The target was a YCII-related domain-containing protein from Bacillales.

Target sequence: MNKYLVLIRRTNEFTGRTLPAHRDFLAELKESGTLLLAGGFADQTGGAYILQCSSQSEAEAIIRRDPMNDPNEAVYELKQWNAN

Starting nanobody, numbered sequentially along the chain: QVQLQESGGGLVQPGGSLRLSCAASGFTFSSYLMSWVRQAPGKGLEVVSDINYSSSRIYYADSVRGRFTISRDNAKNTLYLQMNSLKPEDTAVYYCAKSPPGPPRRPAGYRGPGTQVTVSS

This is the structural model for those sequences.
Amino acid sequence: MNKYLVLIRRTNEFTGRTLPAHRDFLAELKESGTLLLAGGFADQTGGAYILQCSSQSEAEAIIRRDPMNDPNEAVYELKQWNAN
Amino acid sequence: QVQLQESGGGLVQPGGSLRLSCAASGFTFSSYLMSWVRQAPGKGLEVVSDINYSSSRIYYADSVRGRFTISRDNAKNTLYLQMNSLKPEDTAVYYCAKSPPGPPRRPAGYRGPGTQVTVSS
């Protein structure tokens, strides 16, 4: 299993309309053991979460289905992370 | 309570077309990513297509790309799947799903009862 860092930056058009759906999505990932850690940044410009899964393509498939991963709301960046 | 009801399945010959619909209630449909997932006999669930709330990002599985079209009507709380050029391997129960998880989880946390699609000569 690999770790993947998901970085989220809110756009200027961010409305927050997808936040309840986004929280449901993260709760499901936490229940499955796929989500290791998640949180918003203190400056409210976005947030991050960490996935544990087997491949880059799997991580990409997961974040594609994040309800807040919509260009009206946020920009997503995915990095495989060799954290200890 | 979340309610999802699929319709439009049936028996069709190879090369035929069907249009699936999913009526949604009990949640703010227009704020959620929606999916079609399917389960062929004896197989696991496969994500067929995803559509974000604004319809600006759409995903198709390679097996259906170019043949299937997902769409949504947020005013009517309805999700659609137009299925053209159907093949025997498309035979499955098709489910409408709300905010489905990615591949490491079953994509059907909140799904309807499904509609059967059978493609046979």

All structures and binding outcomes below were computational predictions, and none was measured.

## Mutant 1: K98Y/G102Y/P107D

Swapping in K98Y/G102Y/P107D was predicted to make the nanobody a stronger binder. In its CDR3, Gly102 had only grazed the target's Ile62 and Arg65, whereas Tyr102 lay against a helical patch formed by those residues, Glu58 and Ala61. The binder's Lys98 gave up a salt bridge to target Asp24, and neither Tyr98 nor Asp107 kept a steady contact. Filling space with an aromatic ring was the likeliest source of the gain, though the substitutions were not separated. All three were carried forward.

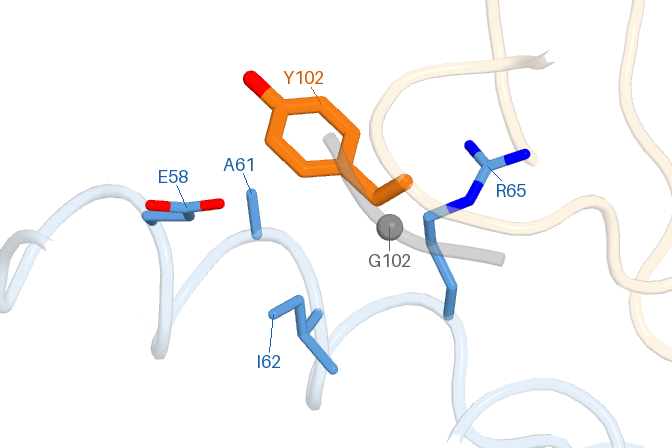
G102Y beside target Glu58, Ala61, Ile62 and Arg65, with the old side chain gray, the new one orange and target residues blue. Here and below, any dashes link polar atoms that lie close in one sampled model; a bond that most other predictions lack is treated as absent in the text.

## Mutant 2: R57K/S99T

Predicted binding with R57K/S99T improved over the best design so far. In CDR2, Lys57 kept the arginine's hydrogen bond to target Asn69 and rested on Pro71. In CDR3, Ser99 had brushed target Pro67, while Thr99, with its extra methyl group, packed against target Asp24. Binder Leu33 also gained contact with Pro67, although binder Asp50 lost its salt bridge to target Arg64, and CDR3 loosened around target Arg65. The new packing may have outweighed those losses. Both substitutions were kept.

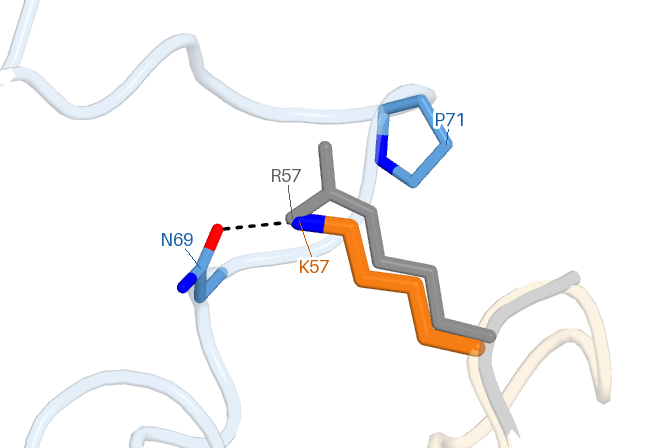
R57K beside target Asn69 and Pro71.

## Mutant 3: N52F/S56I/K57S

The next model carried N52F/S56I/K57S, which appeared to impair binding severely. These CDR2 positions faced a polar target loop. Binder Asn52 had hydrogen-bonded to Asp70 there, whereas Phe52 could only lie against Pro67, Asn69 and Asp70. Ile56 still touched target Pro71, but the short Ser57 hardly reached it and lost the bond to Asn69. The loop seemed to favor hydrogen-bond partners over hydrophobic bulk, and the mutant was dropped.

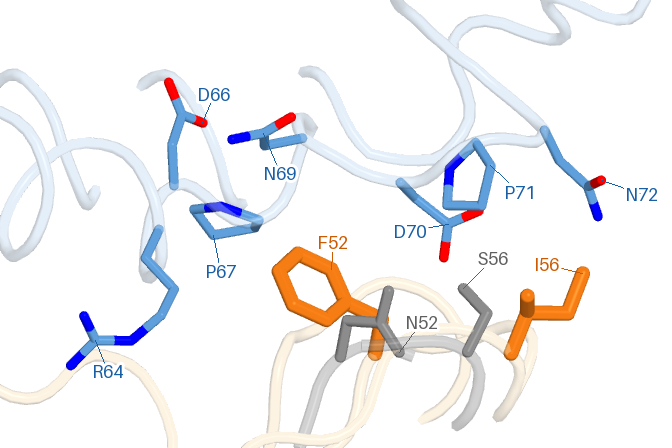
N52F and S56I near target Pro67, Asn69, Asp70 and Pro71.

## Mutant 4: L33Q/D50Y/T99K

Upon L33Q/D50Y/T99K, the complex was predicted to form far less readily. Binder Leu33 had packed against target Arg65 and Pro67, binder Asp50 had paired with the charge of Arg65, and Thr99 had touched target Asp24. The mutant could not be placed reliably on the target, so its contacts were unknown. Removing both a hydrophobic neighbor and the countercharge of Arg65 was one plausible cause.

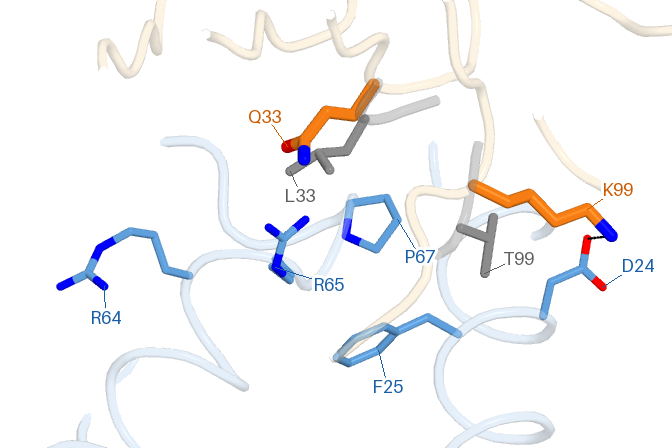
T99K and L33Q with target Asp24, Phe25, Arg64, Arg65 and Pro67.

## Mutant 5: S54D/Y102A

There was reason to expect that S54D/Y102A made binding much weaker. No trustworthy pose emerged, leaving only the old contacts to interpret. Binder Ser54 had hydrogen-bonded to target Asp70, so an aspartate would probably have brought like charges together. Alanine also lacked the ring that Tyr102 had laid against target Glu58 and Ile62. Either change could have been responsible.

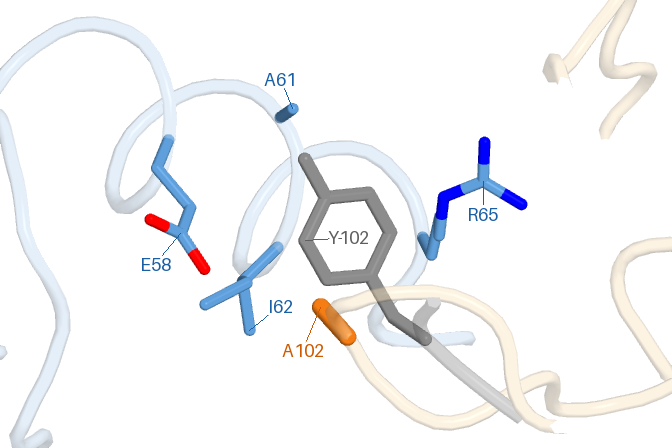
Y102A with target Glu58, Ala61, Ile62 and Arg65.

## Mutant 6: P103R

The modeled interaction of the P103R mutant lost strength against the best design so far. Neither proline nor arginine at this CDR3 position held a steady target contact, and binder Asp50 even regained its salt bridge to target Arg64. The contacts did not explain the loss. Proline restricts the backbone and may have helped to position the neighboring Tyr102.

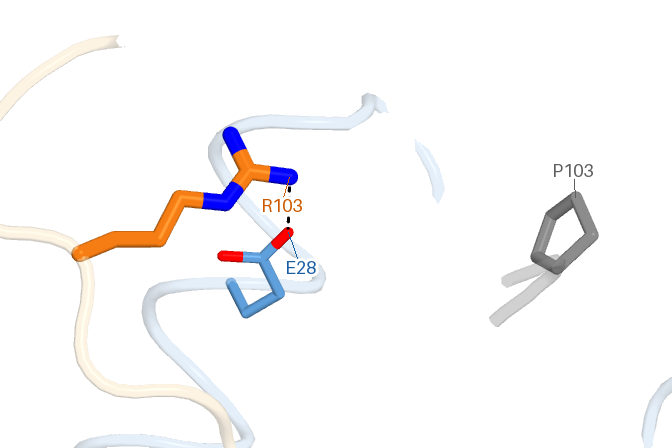
P103R near target Glu28, with the earlier binder superimposed on the new pose.

## Mutant 7: Y32Q/S54G

Introducing Y32Q/S54G left a much weaker binder in the prediction. In CDR1, Tyr32 had rested on target Ala21 and hydrogen-bonded to Asp24, while the hydroxyl of binder Ser54 had bonded to target Asp70. The mutant's placement was too uncertain to assign contacts. Glutamine lacks the ring and glycine the hydroxyl, so separate parts of the interface may have loosened together.

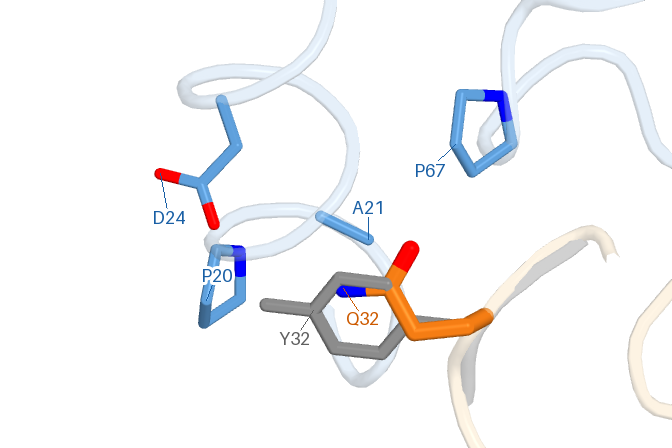
Y32Q with target Pro20, Ala21, Asp24 and Pro67.

## Mutant 8: P100L

Computed binding with P100L improved. Both proline and leucine at this CDR3 position packed against target Arg65, so no new partner accounted for the gain. Leucine may have fitted the aliphatic stretch of the arginine better, or freed the backbone to settle. This mutant became the best design so far.

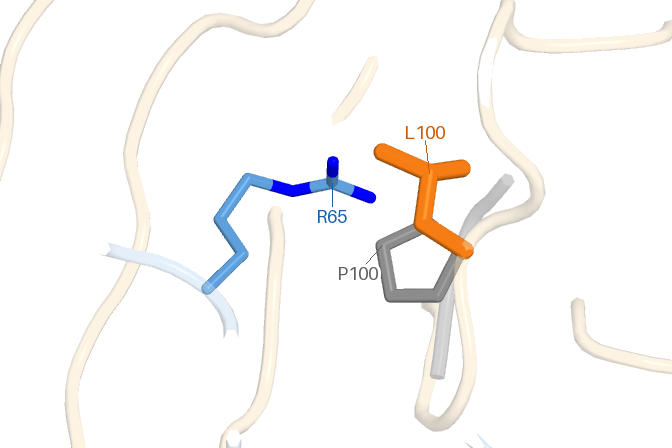
P100L beside target Arg65.

## Mutant 9: P101Y

When P101Y was modeled, it appeared to impair binding greatly. Binder Pro101 had touched target Glu28, and tyrosine extended that packing to Leu29 and Ser32. Its CDR3 neighbors lost contacts, however: Leu100 came off target Arg65, and Tyr102 no longer hydrogen-bonded to target Ser32 or Glu58. The larger residue seemed to have gained local packing by displacing the loop, and Pro101 was retained.

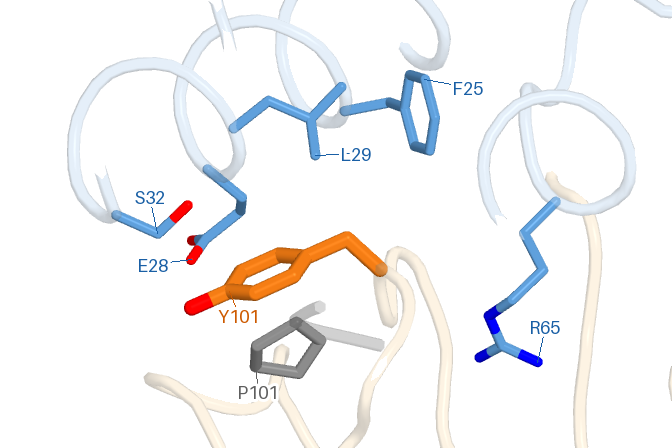
P101Y near target Phe25, Glu28, Leu29, Ser32 and Arg65, with the earlier binder superimposed on the new pose.

## Mutant 10: S54N/Y59F/L100M

With S54N/Y59F/L100M, the complex was expected to form less readily. Binder Asn54 kept the hydrogen bond to target Asp70, and Phe59 stayed against target Arg64. Met100 met target Arg65 through a backbone hydrogen bond in place of leucine's packing. CDR2 gained hydrogen bonds to target Asn69 and Asp70, but binder Tyr53 and Tyr102 lost theirs to target Glu73 and Ser32, respectively, and Asp50 stopped packing against Arg65. The added bonds apparently did not compensate.

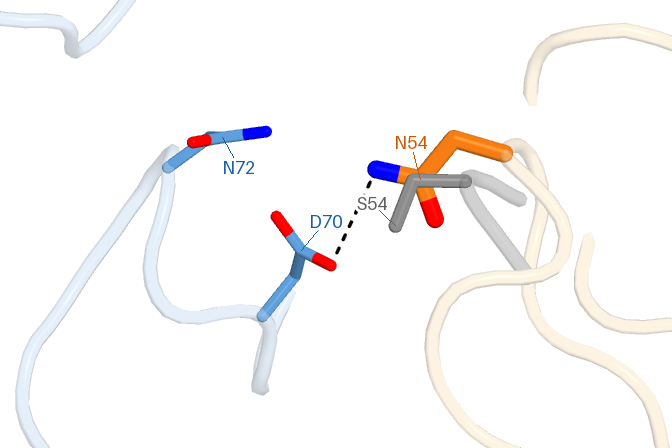
S54N beside target Asp70 and Asn72.

## Mutant 11: T99A/L100P/Y102V

The prediction gave reason to expect much weaker binding from T99A/L100P/Y102V. Binder Ala99 lost the contact with target Asp24, and Pro100 lay against target Glu28 instead of Arg65. Tyr102 had packed against target Glu58 and Ile62 and hydrogen-bonded to Glu58 and Ser32, whereas valine merely skimmed Glu28, Leu29 and Ser32. Shrinking these side chains together probably cost CDR3 its fit against the target's helices.

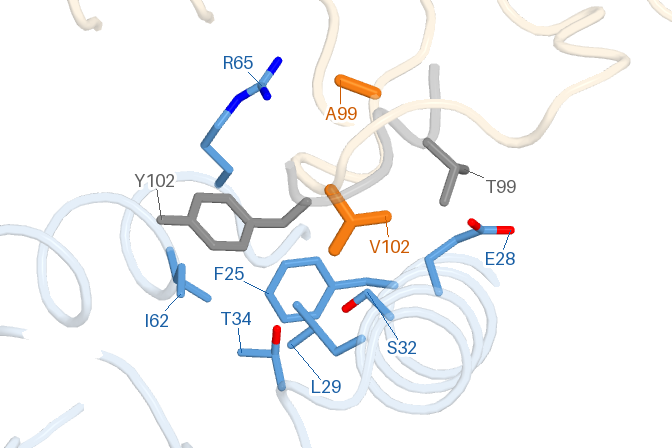
Y102V and T99A with target Phe25, Glu28, Leu29, Ser32, Ile62 and Arg65.

## Mutant 12: D50Y/R105G

The predicted interaction of D50Y/R105G was far weaker than that of the best design so far. Each substitution removed a charged partner, since binder Asp50 had formed a salt bridge with target Arg65, and binder Arg105 with target Glu28. No dependable arrangement of the new complex was found. Lost charge pairing was a reasonable explanation, as was crowding by the tyrosine.

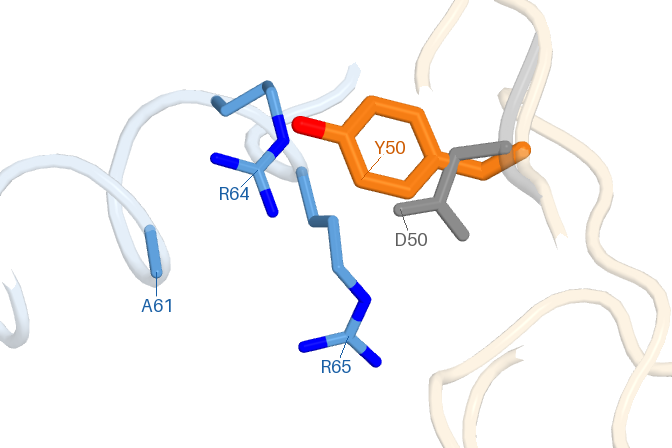
D50Y near target Ala61, Arg64 and Arg65, with the mutant superimposed on the earlier pose.

## Mutant 13: L100P/Y102G

Swapping in L100P/Y102G, which restored the starting residues at both positions, gave a much weaker predicted binder. Pro100 still leaned on target Arg65, but Gly102 scarcely reached target Ile62 and lost the tyrosine's bonds to Ser32 and Glu58. New contacts from binder Ser35 to Arg65 and from Thr99 to target Phe25 did not rescue it. Undoing the favorable P100L probably added to the cost of losing the ring.

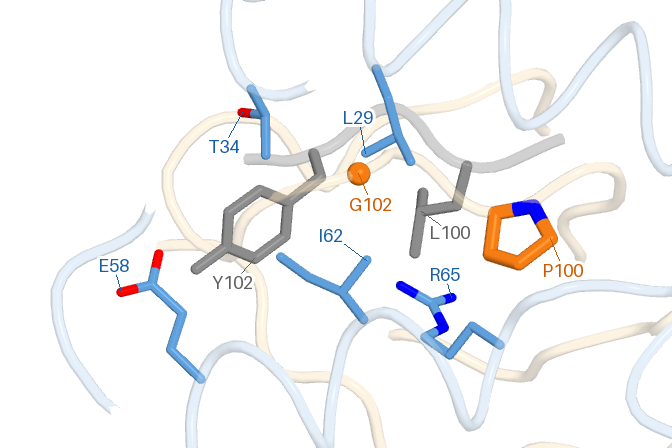
Y102G and L100P with target Leu29, Thr34, Glu58, Ile62 and Arg65.

## Mutant 14: L100D/Y102R

Modeled binding with L100D/Y102R worsened sharply. Binder Arg102 formed a salt bridge with target Glu58, hydrogen-bonded to Thr34 and packed among Leu29, Thr34 and Ile62, though the bond to Ser32 was gone. Binder Asp100 replaced leucine's packing on target Arg65 with a backbone hydrogen bond and formed no salt bridge. These contacts did not explain so large a loss. The cost of stripping water from the new charges may have contributed.

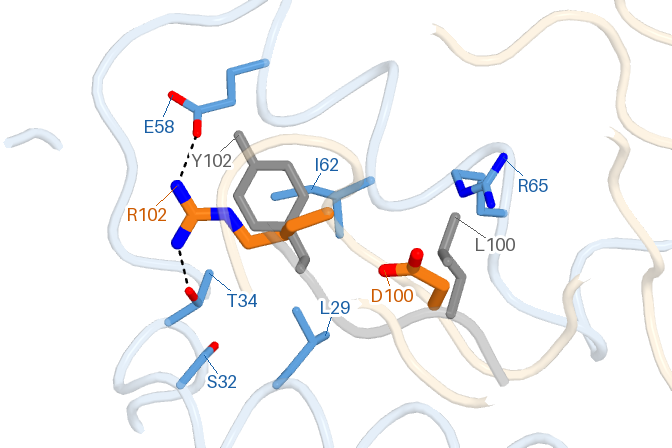
Y102R and L100D with target Leu29, Ser32, Thr34, Glu58, Ile62 and Arg65.

## Mutant 15: S56A/K57R/Y102P

The model of S56A/K57R/Y102P indicated heavily impaired binding. Binder Ala56 and Arg57 preserved the contacts with target Pro71, and Arg57 still bonded to target Asn69. Pro102, however, lay against target Arg65 and abandoned Ser32, Glu58 and Ile62. That made Y102P the likeliest cause, although it was not tested alone.

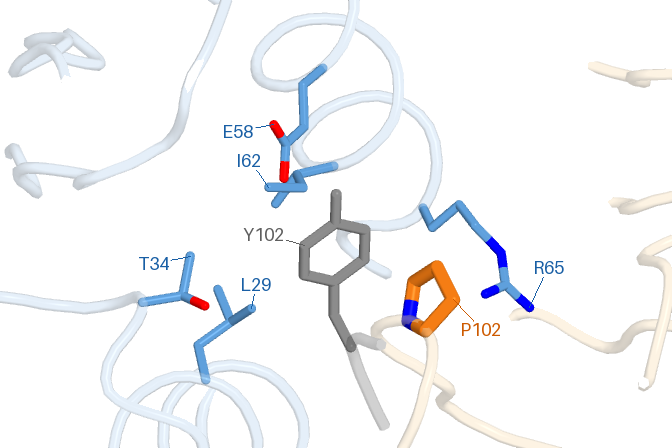
Y102P with target Leu29, Thr34, Glu58, Ile62 and Arg65.

## Mutant 16: K57R/T99A/L100P

Upon K57R/T99A/L100P, the computed complex formed far less readily. Binder Arg57 kept lysine's contacts and added a bond to the backbone of target Asn69, and Pro100 still engaged target Arg65. Ala99 lost touch with target Asp24. Tyr102, though unchanged, gained packing against target Ala61 and Arg65 and lost its hydrogen bonds to Ser32 and Glu58. This suggested that the preceding CDR3 residues helped to orient the tyrosine.

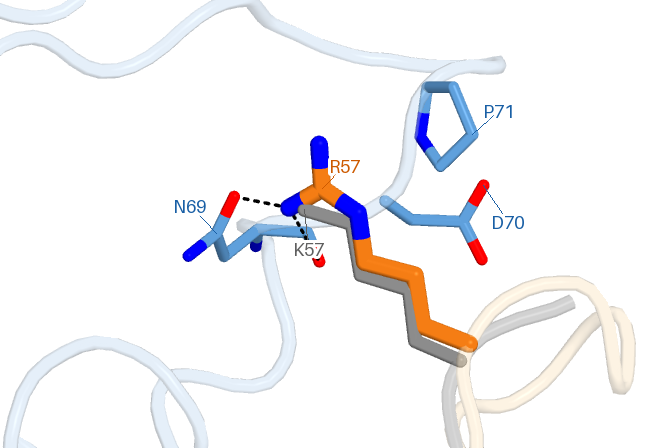
K57R beside target Asn69, Asp70 and Pro71.

## Mutant 17: Y102I

The interaction made by Y102I was predicted to lose strength against the best design so far. Isoleucine stayed against target Ile62 but gave up the tyrosine's packing and hydrogen bond with target Glu58, along with its backbone bond to Ser32. This single substitution suggested that hydrophobic contact supplied only part of what the ring and hydroxyl offered.

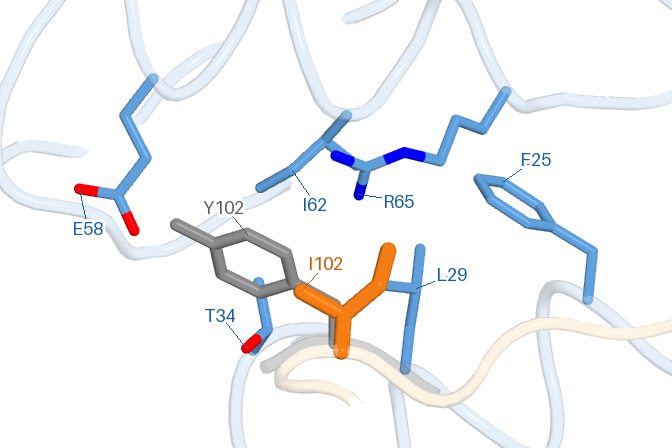
Y102I with target Phe25, Leu29, Thr34, Glu58, Ile62 and Arg65.

## Final design

The best design overall was mutant 8, which carried R57K/K98Y/S99T/P100L/G102Y/P107D. It was predicted to bind far better than the starting nanobody, and its interface was modeled with confidence.

Final sequence: QVQLQESGGGLVQPGGSLRLSCAASGFTFSSYLMSWVRQAPGKGLEVVSDINYSSSKIYYADSVRGRFTISRDNAKNTLYLQMNSLKPEDTAVYYCAYTLPYPPRRDAGYRGPGTQVTVSS

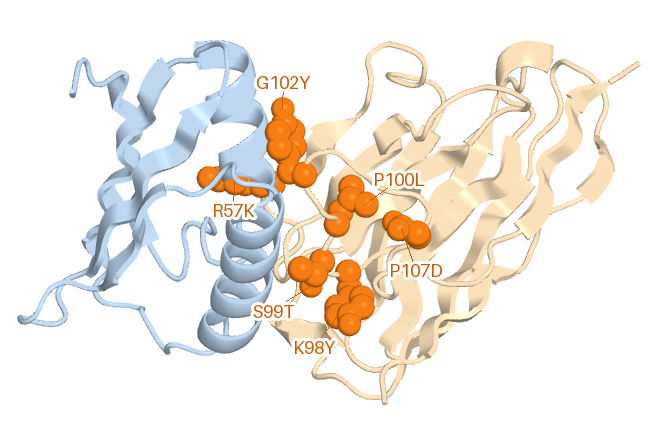
The whole final complex, with the target pale blue, the binder pale orange and side chains that differ from the start as orange spheres.

Against the target's helices, the predictions favored tyrosine at binder position 102, reaching target Glu58, Ile62 and Ser32, and leucine at 100, against target Arg65. Proline was preferred to tyrosine at 101 and to arginine at 103, probably for loop shape. Single substitutions supported each of these choices.

The remaining preferences rested on combined substitutions and modeled contacts. They pointed to an acidic binder residue at 50 and a hydrophobic one at 33 around target Arg65, a basic one at 105 opposite target Glu28, and binder Tyr32 and Thr99 near target Asp24. The target loop from Asn69 to Glu73 appeared to suit hydrogen-bonding side chains, supplied by binder Asn52, Tyr53, Ser54 and Lys57.

The predictions disfavored mutants that replaced Tyr102, removed those charged partners or traded CDR2 hydrogen bonds for bulk. Extra contacts were no assurance of better predicted binding, particularly when Leu100 or Tyr102 lost theirs in exchange.